Our starting design is a nanobody of 113 residues: QVQLQESGGGLVQPGGSLRLSCAASGTNLGLISTGWYRQAPGKERELVASIDAYGITKYAESVEGRFTISRDNVKNTLYLQMNSLKPEDTAMYYCRDHFFDSWGQGTQVTVSS

Its target is a MIP18 family-like domain-containing protein from Actinomycetota: MTDANVTIPPLDDVEEAMRDVVDPELGINVVDLGLVYGIEIDDEAVATVNMTLTSAACPLTDVIEEQTRSALVRSGLCSDLKINWVWMPPWGPEKITDDGREQLRALGFTV

The two are predicted to dock like this:
Amino acid sequence: MTDANVTIPPLDDVEEAMRDVVDPELGINVVDLGLVYGIEIDDEAVATVNMTLTSAACPLTDVIEEQTRSALVRSGLCSDLKINWVWMPPWGPEKITDDGREQLRALGFTV
Amino acid sequence: QVQLQESGGGLVQPGGSLRLSCAASGTNLGLISTGWYRQAPGKERELVASIDAYGITKYAESVEGRFTISRDNVKNTLYLQMNSLKPEDTAMYYCRDHFFDSWGQGTQVTVSS
């Protein structure tokens, strides 16, 4: 038999796994920072994650990509990963979740 | 909501020193990457110095050895110590919060005899 049928993870499980991906300086996950614009999973269990950054000057892409691969692929949840870095719509503080705002406030941010 | 206010600019003779300050509110300068930029007349804004959350600094070649970026986390204030100033350092100096991509209004530094 060539390829076996892959198990397609539920989208909710992939979304939850993304909470293991954090900004390494803040310790706040990318979902709560509002950086995940969408997740698509194809029939081969390849995850495409549409992500943004708070600004183009932010130097986090390599770290976030490595953590995402660990959380989704090395964990066995997805077969492979593609990250689409998107800038539209522009990120704004309104995208931060209530939990993200609470964590940022504890760190001295006004959000 | 982030507010950045630069101060400490002025007129100084070549070889002199100035210390720029950037007081911040709505952000935490100790937890994010920040930097000083400058814009001379007729030129584009350029990075002068940056400091990340781990304390790692980076300097433009033209200022290395003469300028020092630092921060005071208690006062939430970013500093640029500028020594051995030269006429080519004349510019409007801005601080920038790289997380929210916010800029201050700028402070003018003029180095002339």

Nothing here is measured: structures and binding effects alike are computed predictions. Residues are numbered sequentially along each chain, without an antibody numbering scheme.

All three binding loops of the nanobody meet the target, mostly on the target's own loops. In CDR1, Thr27, Asn28, Leu31 and Ile32 gather around target Phe109, while Gly26 and Asn28 hydrogen-bond to the backbone of target Thr110 and Leu107, respectively. In CDR2, Ala53 rests against target Glu25. In CDR3, His98 and Asp101 lie by target Ser55, Phe99 sits on target Leu26 and Thr54, and Phe100 meets target Trp91, Pro93 and Phe109. Each new design is made from the best so far, which we call the parent.

Does pairing p.Tyr54Trp with p.Phe99Ser weaken binding?

Prediction: Yes, it is expected to. In the parent, binder Tyr54 only grazes target Pro24 and Glu25, whereas binder Phe99 presses on target Leu26 and Thr54. The variant has no reliable pose, so its contacts are unknown. Trading a large nonpolar ring for a small polar serine is a plausible cost, but we cannot separate it from the added bulk at position 54.

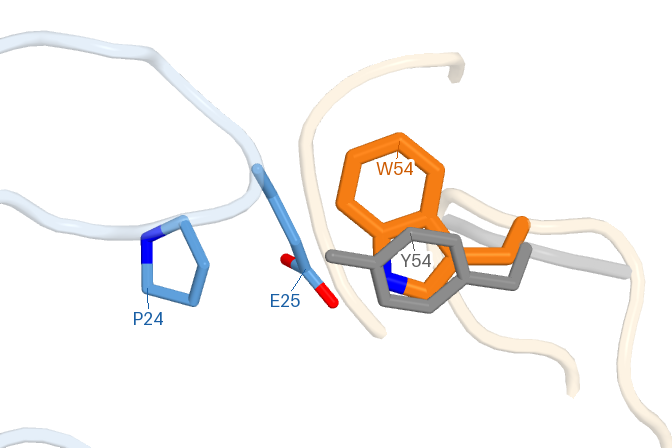
Here p.Tyr54Trp is laid onto the parent's pose near target Pro24 and Glu25, with the old side chain gray, the new one orange and target residues blue. Here and below, any dashes link polar atoms that lie close in one sampled model; the text follows the consensus of the predictions, so the two can differ.

Can p.Phe100Tyr be regarded as beneficial for engaging the target?

Prediction: No, it is computed to be detrimental. Binder Phe100 lies among target Trp91, Pro93 and Phe109, and the tyrosine version cannot be placed with confidence. Since tyrosine adds only a hydroxyl, we may infer that this largely nonpolar patch accommodates the extra polarity or length poorly.

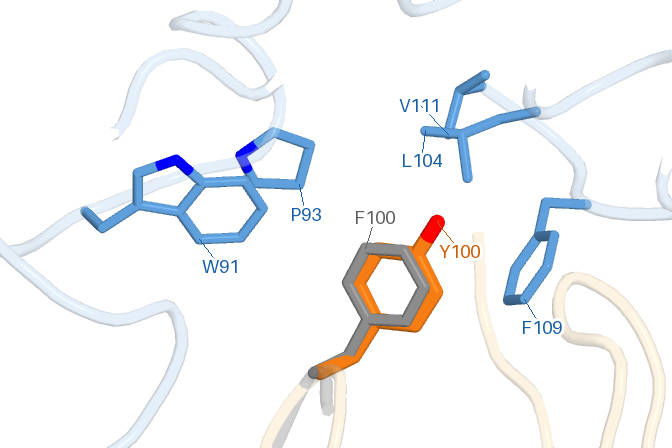
The p.Phe100Tyr swap is overlaid on the parent's pose among target Trp91, Pro93, Leu104, Phe109 and Val111.

Would a design with p.Gly26Ile and p.Ala53Phe outcompete the parent for the target?

Prediction: No, plausibly it would lose. Binder Gly26 makes a backbone-to-backbone hydrogen bond with target Thr110, and binder Ala53 touches target Glu25. Both swaps put bulk where a small residue sits close to the target, and no dependable pose emerges. Crowding at either site could be responsible, as could the loss of glycine's flexibility.

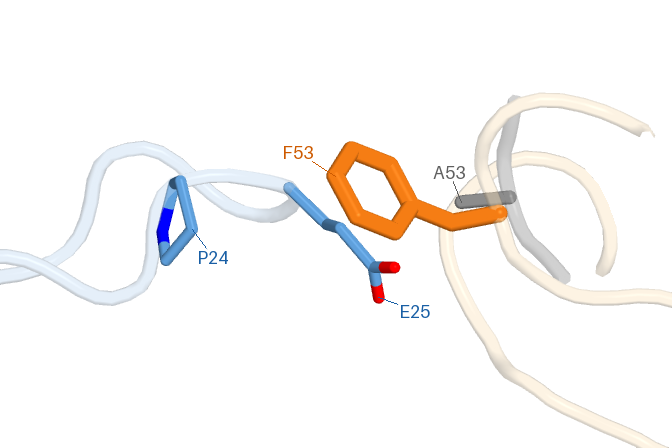
The p.Ala53Phe swap is superimposed on the parent's pose beside target Pro24 and Glu25.

Does p.Phe99Ile, on its own, weaken binding?

Prediction: Yes, modelled binding is weaker. The binder's ring at position 99 covers target Leu26 and Thr54, and with isoleucine the placement of the nanobody becomes uncertain. Isoleucine is nonpolar too, but shorter and branched near the backbone, which suggests that this site asks for shape as well as hydrophobicity.

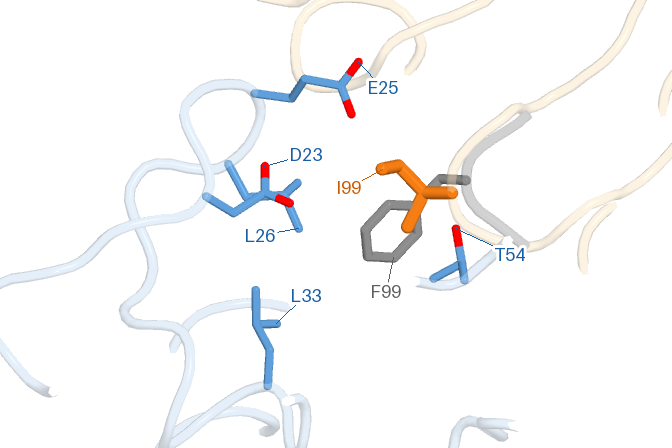
The p.Phe99Ile swap appears with target Asp23, Glu25, Leu26, Leu33 and Thr54.

Can we count p.Leu31Phe as beneficial?

Prediction: Yes, it benefits predicted binding. In CDR1, the old leucine and the new phenylalanine both lie against target Leu107 and Phe109. The partners are unchanged, so the likely explanation is that a broader ring covers the same nonpolar surface more fully. This design becomes the parent.

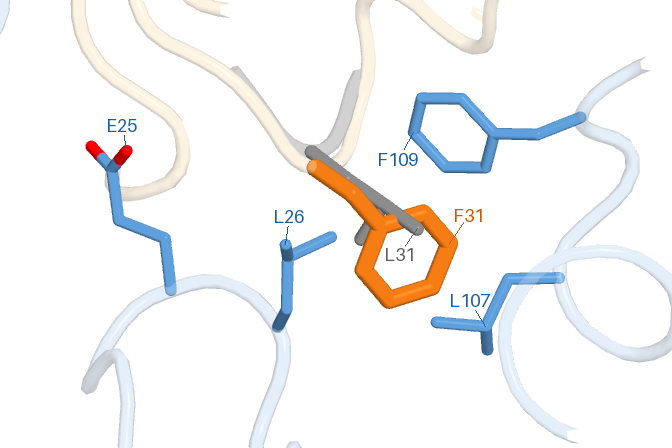
The p.Leu31Phe swap is drawn with target Glu25, Leu26, Leu107 and Phe109.

Would the p.Asp101Ser variant outcompete this new parent?

Prediction: Plausibly not; they look evenly matched. Binder Asp101 leans on target Ser55, while serine keeps no lasting contact with the target. Neither that contact nor the negative charge seems to contribute much, and the parent stays.

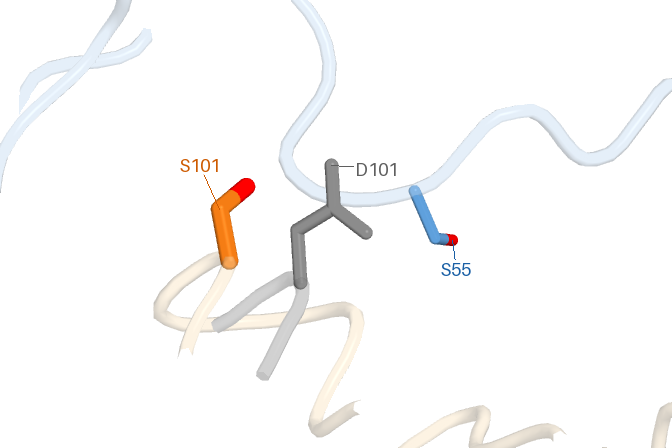
The p.Asp101Ser swap is shown beside target Ser55.

Does p.Asp101Asn weaken binding?

Prediction: No, computed binding looks unaffected. Asparagine has roughly the shape of aspartate without the charge, and it keeps the contact with target Ser55. Binder Phe99 also reaches target Leu33, but this brings no clear advantage, and the swap is not carried forward.

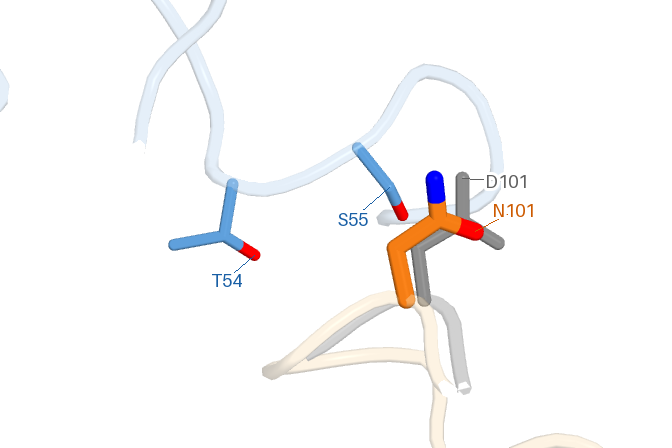
The p.Asp101Asn swap is shown with target Thr54 and Ser55.

Can p.Tyr54Phe together with p.Asp101Gly be regarded as beneficial?

Prediction: Yes, the pair is expected to help. In the current parent, binder Tyr54 hydrogen-bonds to the backbone of target Pro24 and rests on target Glu25; phenylalanine gives up the bond and keeps the packing. Binder Gly101 hardly brushes target Ser55. Elsewhere, binder Ser33 gains a backbone hydrogen bond to target Glu25, and binder Phe99 picks up target Leu33. The loops may settle more comfortably, though neither swap can claim the credit alone. Both pass into the parent.

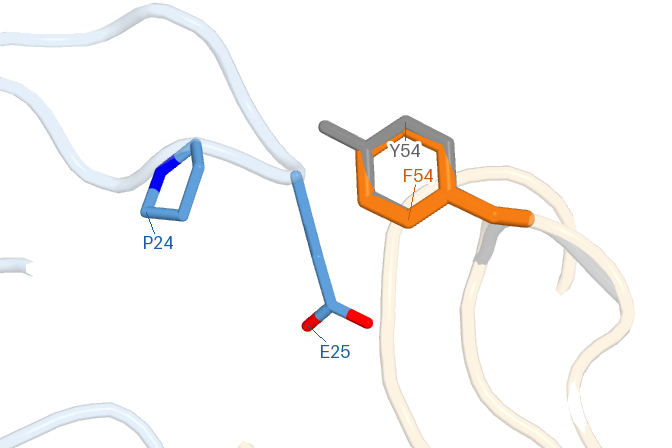
The p.Tyr54Phe swap appears next to target Pro24 and Glu25.

Would a design carrying p.Thr27Ser and p.Gly101Ile outcompete the parent?

Prediction: No, plausibly it would lose by a wide margin. Binder Ser27 keeps threonine's contact with target Phe109, and binder Ile101 reaches target Trp91, where glycine only skims target Ser55. However, binder Ser33 loses its hydrogen bond to target Glu25, and binder His98 loses its hold on target Ser55 and Ala57. The bulky isoleucine may displace CDR3, although the swaps are not tested separately. Notice that one new contact can come with losses elsewhere.

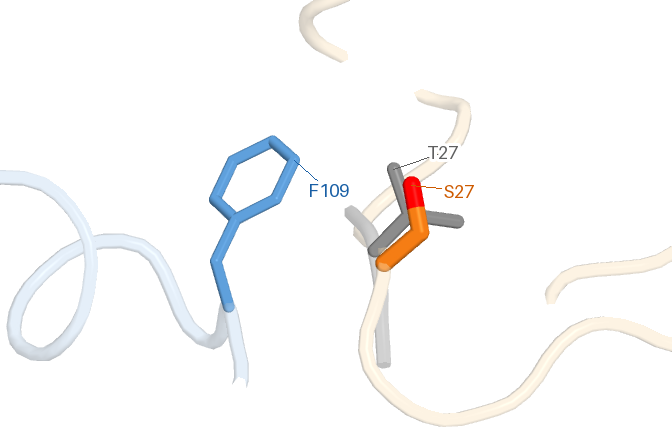
The p.Thr27Ser swap is drawn beside target Phe109.

Does p.Phe100Leu weaken binding?

Prediction: No, modelled binding is about the same. Binder Phe100 now touches target Trp91, Pro93, Phe109 and Val111, and leucine retains Pro93 and Val111. Binder Phe99 gains target Phe109 and loses Leu33, while binder Ser33 and His98 let go of target Glu25 and Ala57, respectively. A smaller nonpolar side chain seems tolerable here, perhaps because its neighbour partly compensates. The parent keeps Phe100.

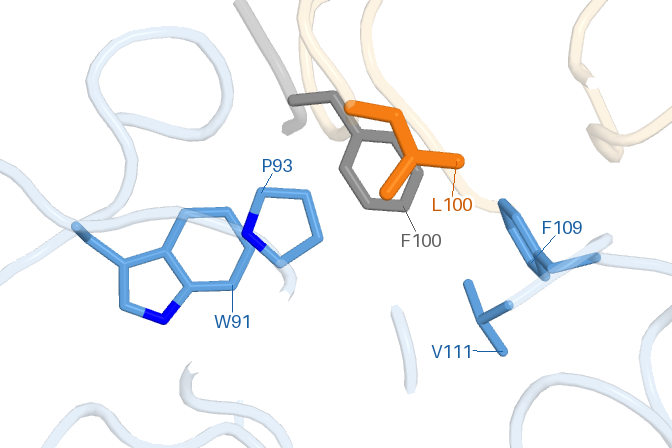
The p.Phe100Leu swap is shown among target Trp91, Pro93, Phe109 and Val111.

Is the combination of p.Ile32His and p.Arg96Ser beneficial for engaging the target?

Prediction: No, it is computed to be severely detrimental. Binder Ile32 sits against target Phe109, and binder Arg96 makes glancing contact with target Ser55 and Ala57. The variant yields no trustworthy pose. A more polar histidine may disturb the CDR1 cluster, or arginine may support the shape of CDR3; this pair cannot tell us which.

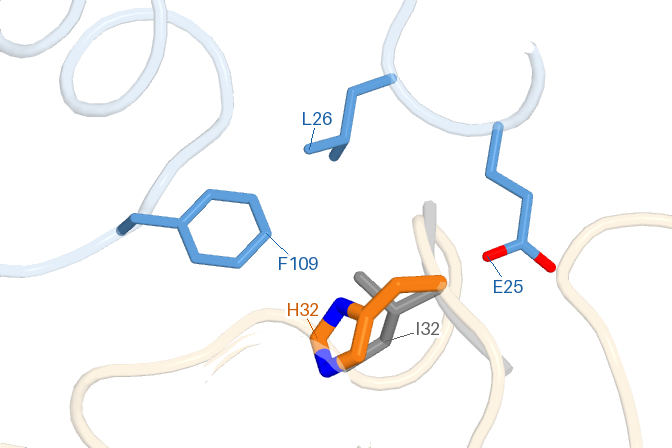
The p.Ile32His swap appears with target Glu25, Leu26 and Phe109.

Would the p.Asp52Asn variant beat the parent to the target?

Prediction: Plausibly not; the two look level. Binder Asp52 places a negative charge close to the negative target Glu25. Asparagine removes that like-charge pairing but scarcely touches the glutamate. Any repulsion is apparently minor or offset, and Asp52 stays.

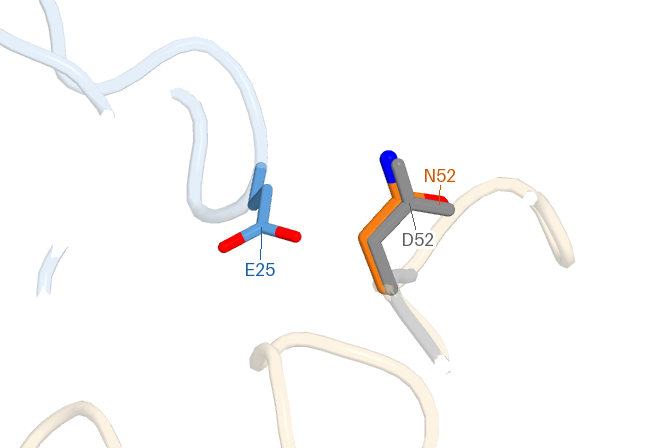
The p.Asp52Asn swap is drawn near target Glu25.

Do p.Asn28Arg and p.Ile32Val together weaken binding?

Prediction: Yes, they are expected to. Binder Asn28 hydrogen-bonds to the backbone of target Leu107 and touches Phe109; arginine lies along target Gly108 and Phe109 without that bond. Binder Val32 still meets target Phe109, with one carbon fewer than isoleucine. Either the missing bond or the thinner packing could explain the decline, and neither swap is kept.

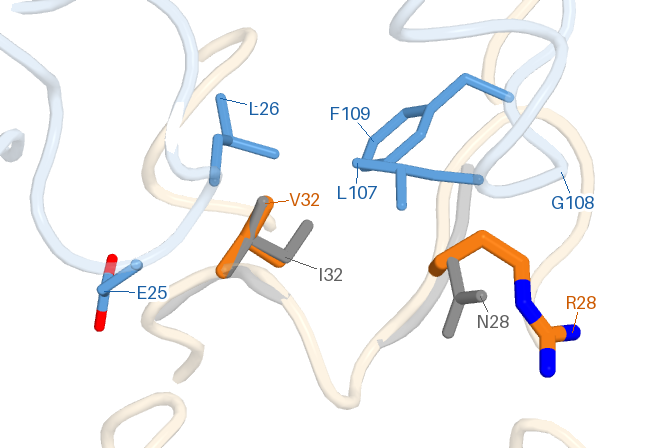
The p.Asn28Arg and p.Ile32Val swaps are shown with target Glu25, Leu26, Leu107, Gly108 and Phe109.

Can p.Phe99Ile be regarded as beneficial when joined by p.Phe100Leu?

Prediction: No, the pair is highly detrimental to predicted binding. The binder's two rings span a surface from target Leu26 and Leu33 to Phe109 and Val111, and without them no convincing pose is found. Recall that leucine alone at position 100 is tolerated, while isoleucine at 99 sets back the starting design. Suspicion therefore falls mainly on position 99.

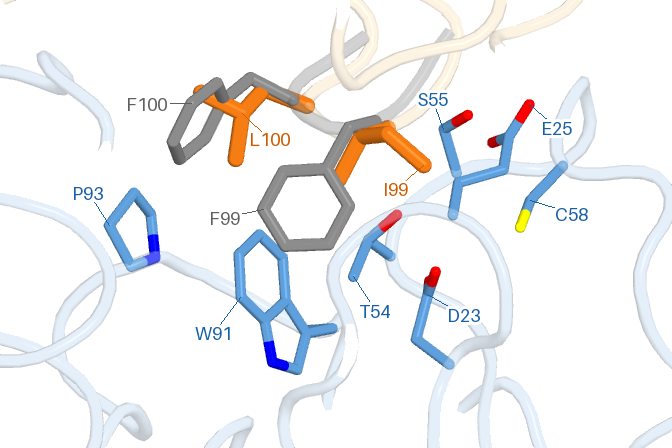
The p.Phe99Ile and p.Phe100Leu swaps are laid onto the parent's pose, with target residues including Thr54, Trp91 and Pro93.

Would the p.Phe99Tyr variant outcompete the parent?

Prediction: No, plausibly it would lose heavily. Binder Phe99 nestles among target Leu26, Leu33, Thr54 and Trp91, with a backbone hydrogen bond to Thr54. Tyrosine preserves the ring, yet the complex can no longer be modelled with confidence. The site probably lacks either room or a hydrogen-bonding partner for the hydroxyl.

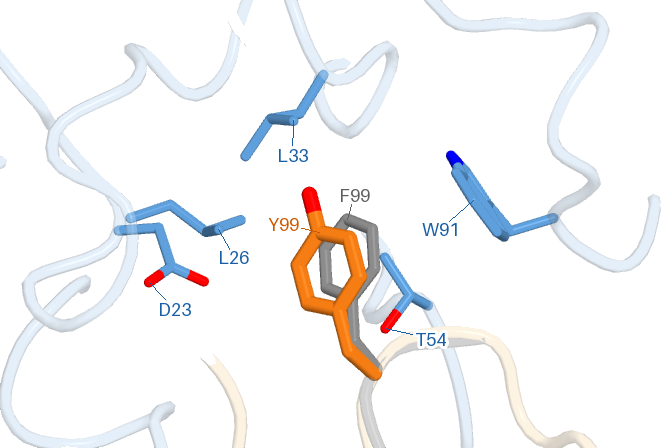
The p.Phe99Tyr swap is overlaid on the parent's pose among target Asp23, Leu26, Leu33, Thr54 and Trp91.

Does combining p.Gly55Asp, p.Ile56Thr and p.His98Tyr weaken binding?

Prediction: No, it strengthens computed binding. Binder positions 55 and 56, in CDR2, have no persistent target contact before or after. Binder Tyr98, like histidine, makes a backbone hydrogen bond to target Ser55 and rests on Ala57. Binder Ser33 gains a further hydrogen bond to target Glu25, while binder Phe100 loses target Trp91. These contacts do not clearly explain the gain or single out one swap. All three enter the parent.

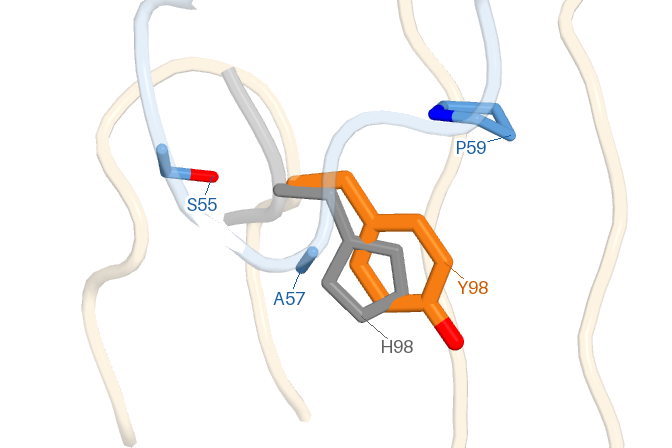
The p.His98Tyr swap appears with target Ser55, Ala57 and Pro59.

Can p.Phe99Met be regarded as beneficial?

Prediction: No, it is expected to be strongly detrimental. Methionine keeps target Leu26 and reaches Leu104 and Phe109, but abandons Leu33, Trp91 and Thr54, including the backbone hydrogen bond. Binder Ser33, Arg96 and Tyr98 also lose links to target Pro59, Ala57 and Ser55, respectively. A flexible chain seems unable to seat the loop as the rigid ring does, so Phe99 stays.

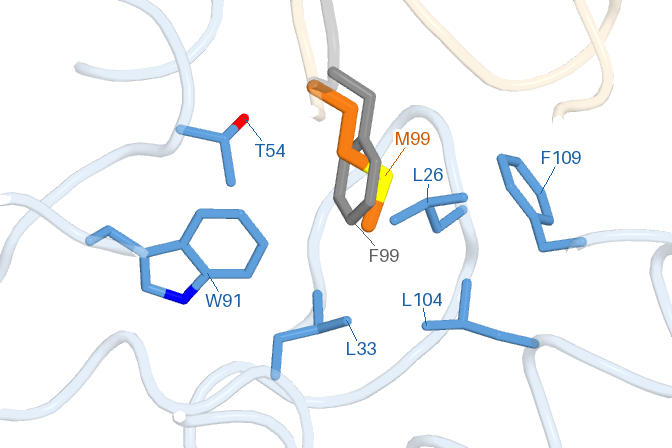
The p.Phe99Met swap is drawn with target Leu26, Leu33, Thr54, Trp91, Leu104 and Phe109.

The best design overall carries p.Leu31Phe, p.Tyr54Phe, p.Gly55Asp, p.Ile56Thr, p.His98Tyr and p.Asp101Gly. It is predicted to be far better than the start, with moderate confidence in its interface.

Its sequence is: QVQLQESGGGLVQPGGSLRLSCAASGTNLGFISTGWYRQAPGKERELVASIDAFDTTKYAESVEGRFTISRDNVKNTLYLQMNSLKPEDTAMYYCRDYFFGSWGQGTQVTVSS

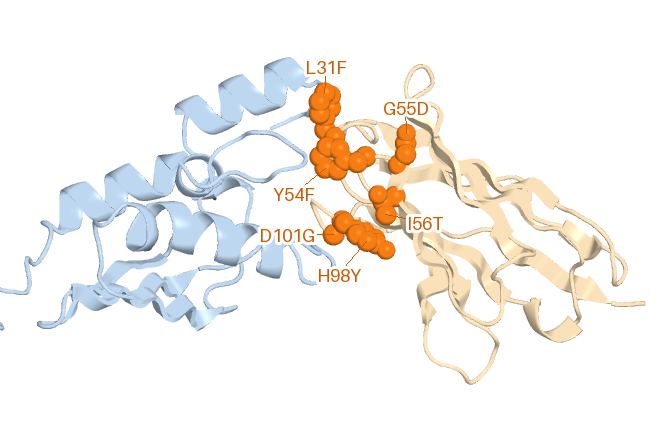
The whole final complex shows the target in pale blue and the binder in pale orange, with side chains that differ from the start as orange spheres.

What, then, does this target want from a binder? Above all, the predictions favor phenylalanine at binder position 99, against target Leu26, Leu33, Thr54 and Trp91; isoleucine, methionine and tyrosine each fall short. Position 100 accepts either phenylalanine or leucine. Around target Leu107 and Phe109, they favor Phe31, the only gain traced to a single swap, and more tentatively the retention of Asn28 and Ile32.

The favored design also keeps backbone hydrogen bonds from binder positions 26, 98 and 99, and holds target Glu25 with binder Ser33, Ala53 and Phe54. Support for Phe54, Asp55, Thr56, Tyr98 and Gly101 comes only from combinations, and simply removing the charge at 52 or 101 changes little. The predictions argue against adding a hydroxyl to the ring at 99 or 100 and, on the weaker evidence of paired swaps, against bulky side chains at 26, 53 and 101.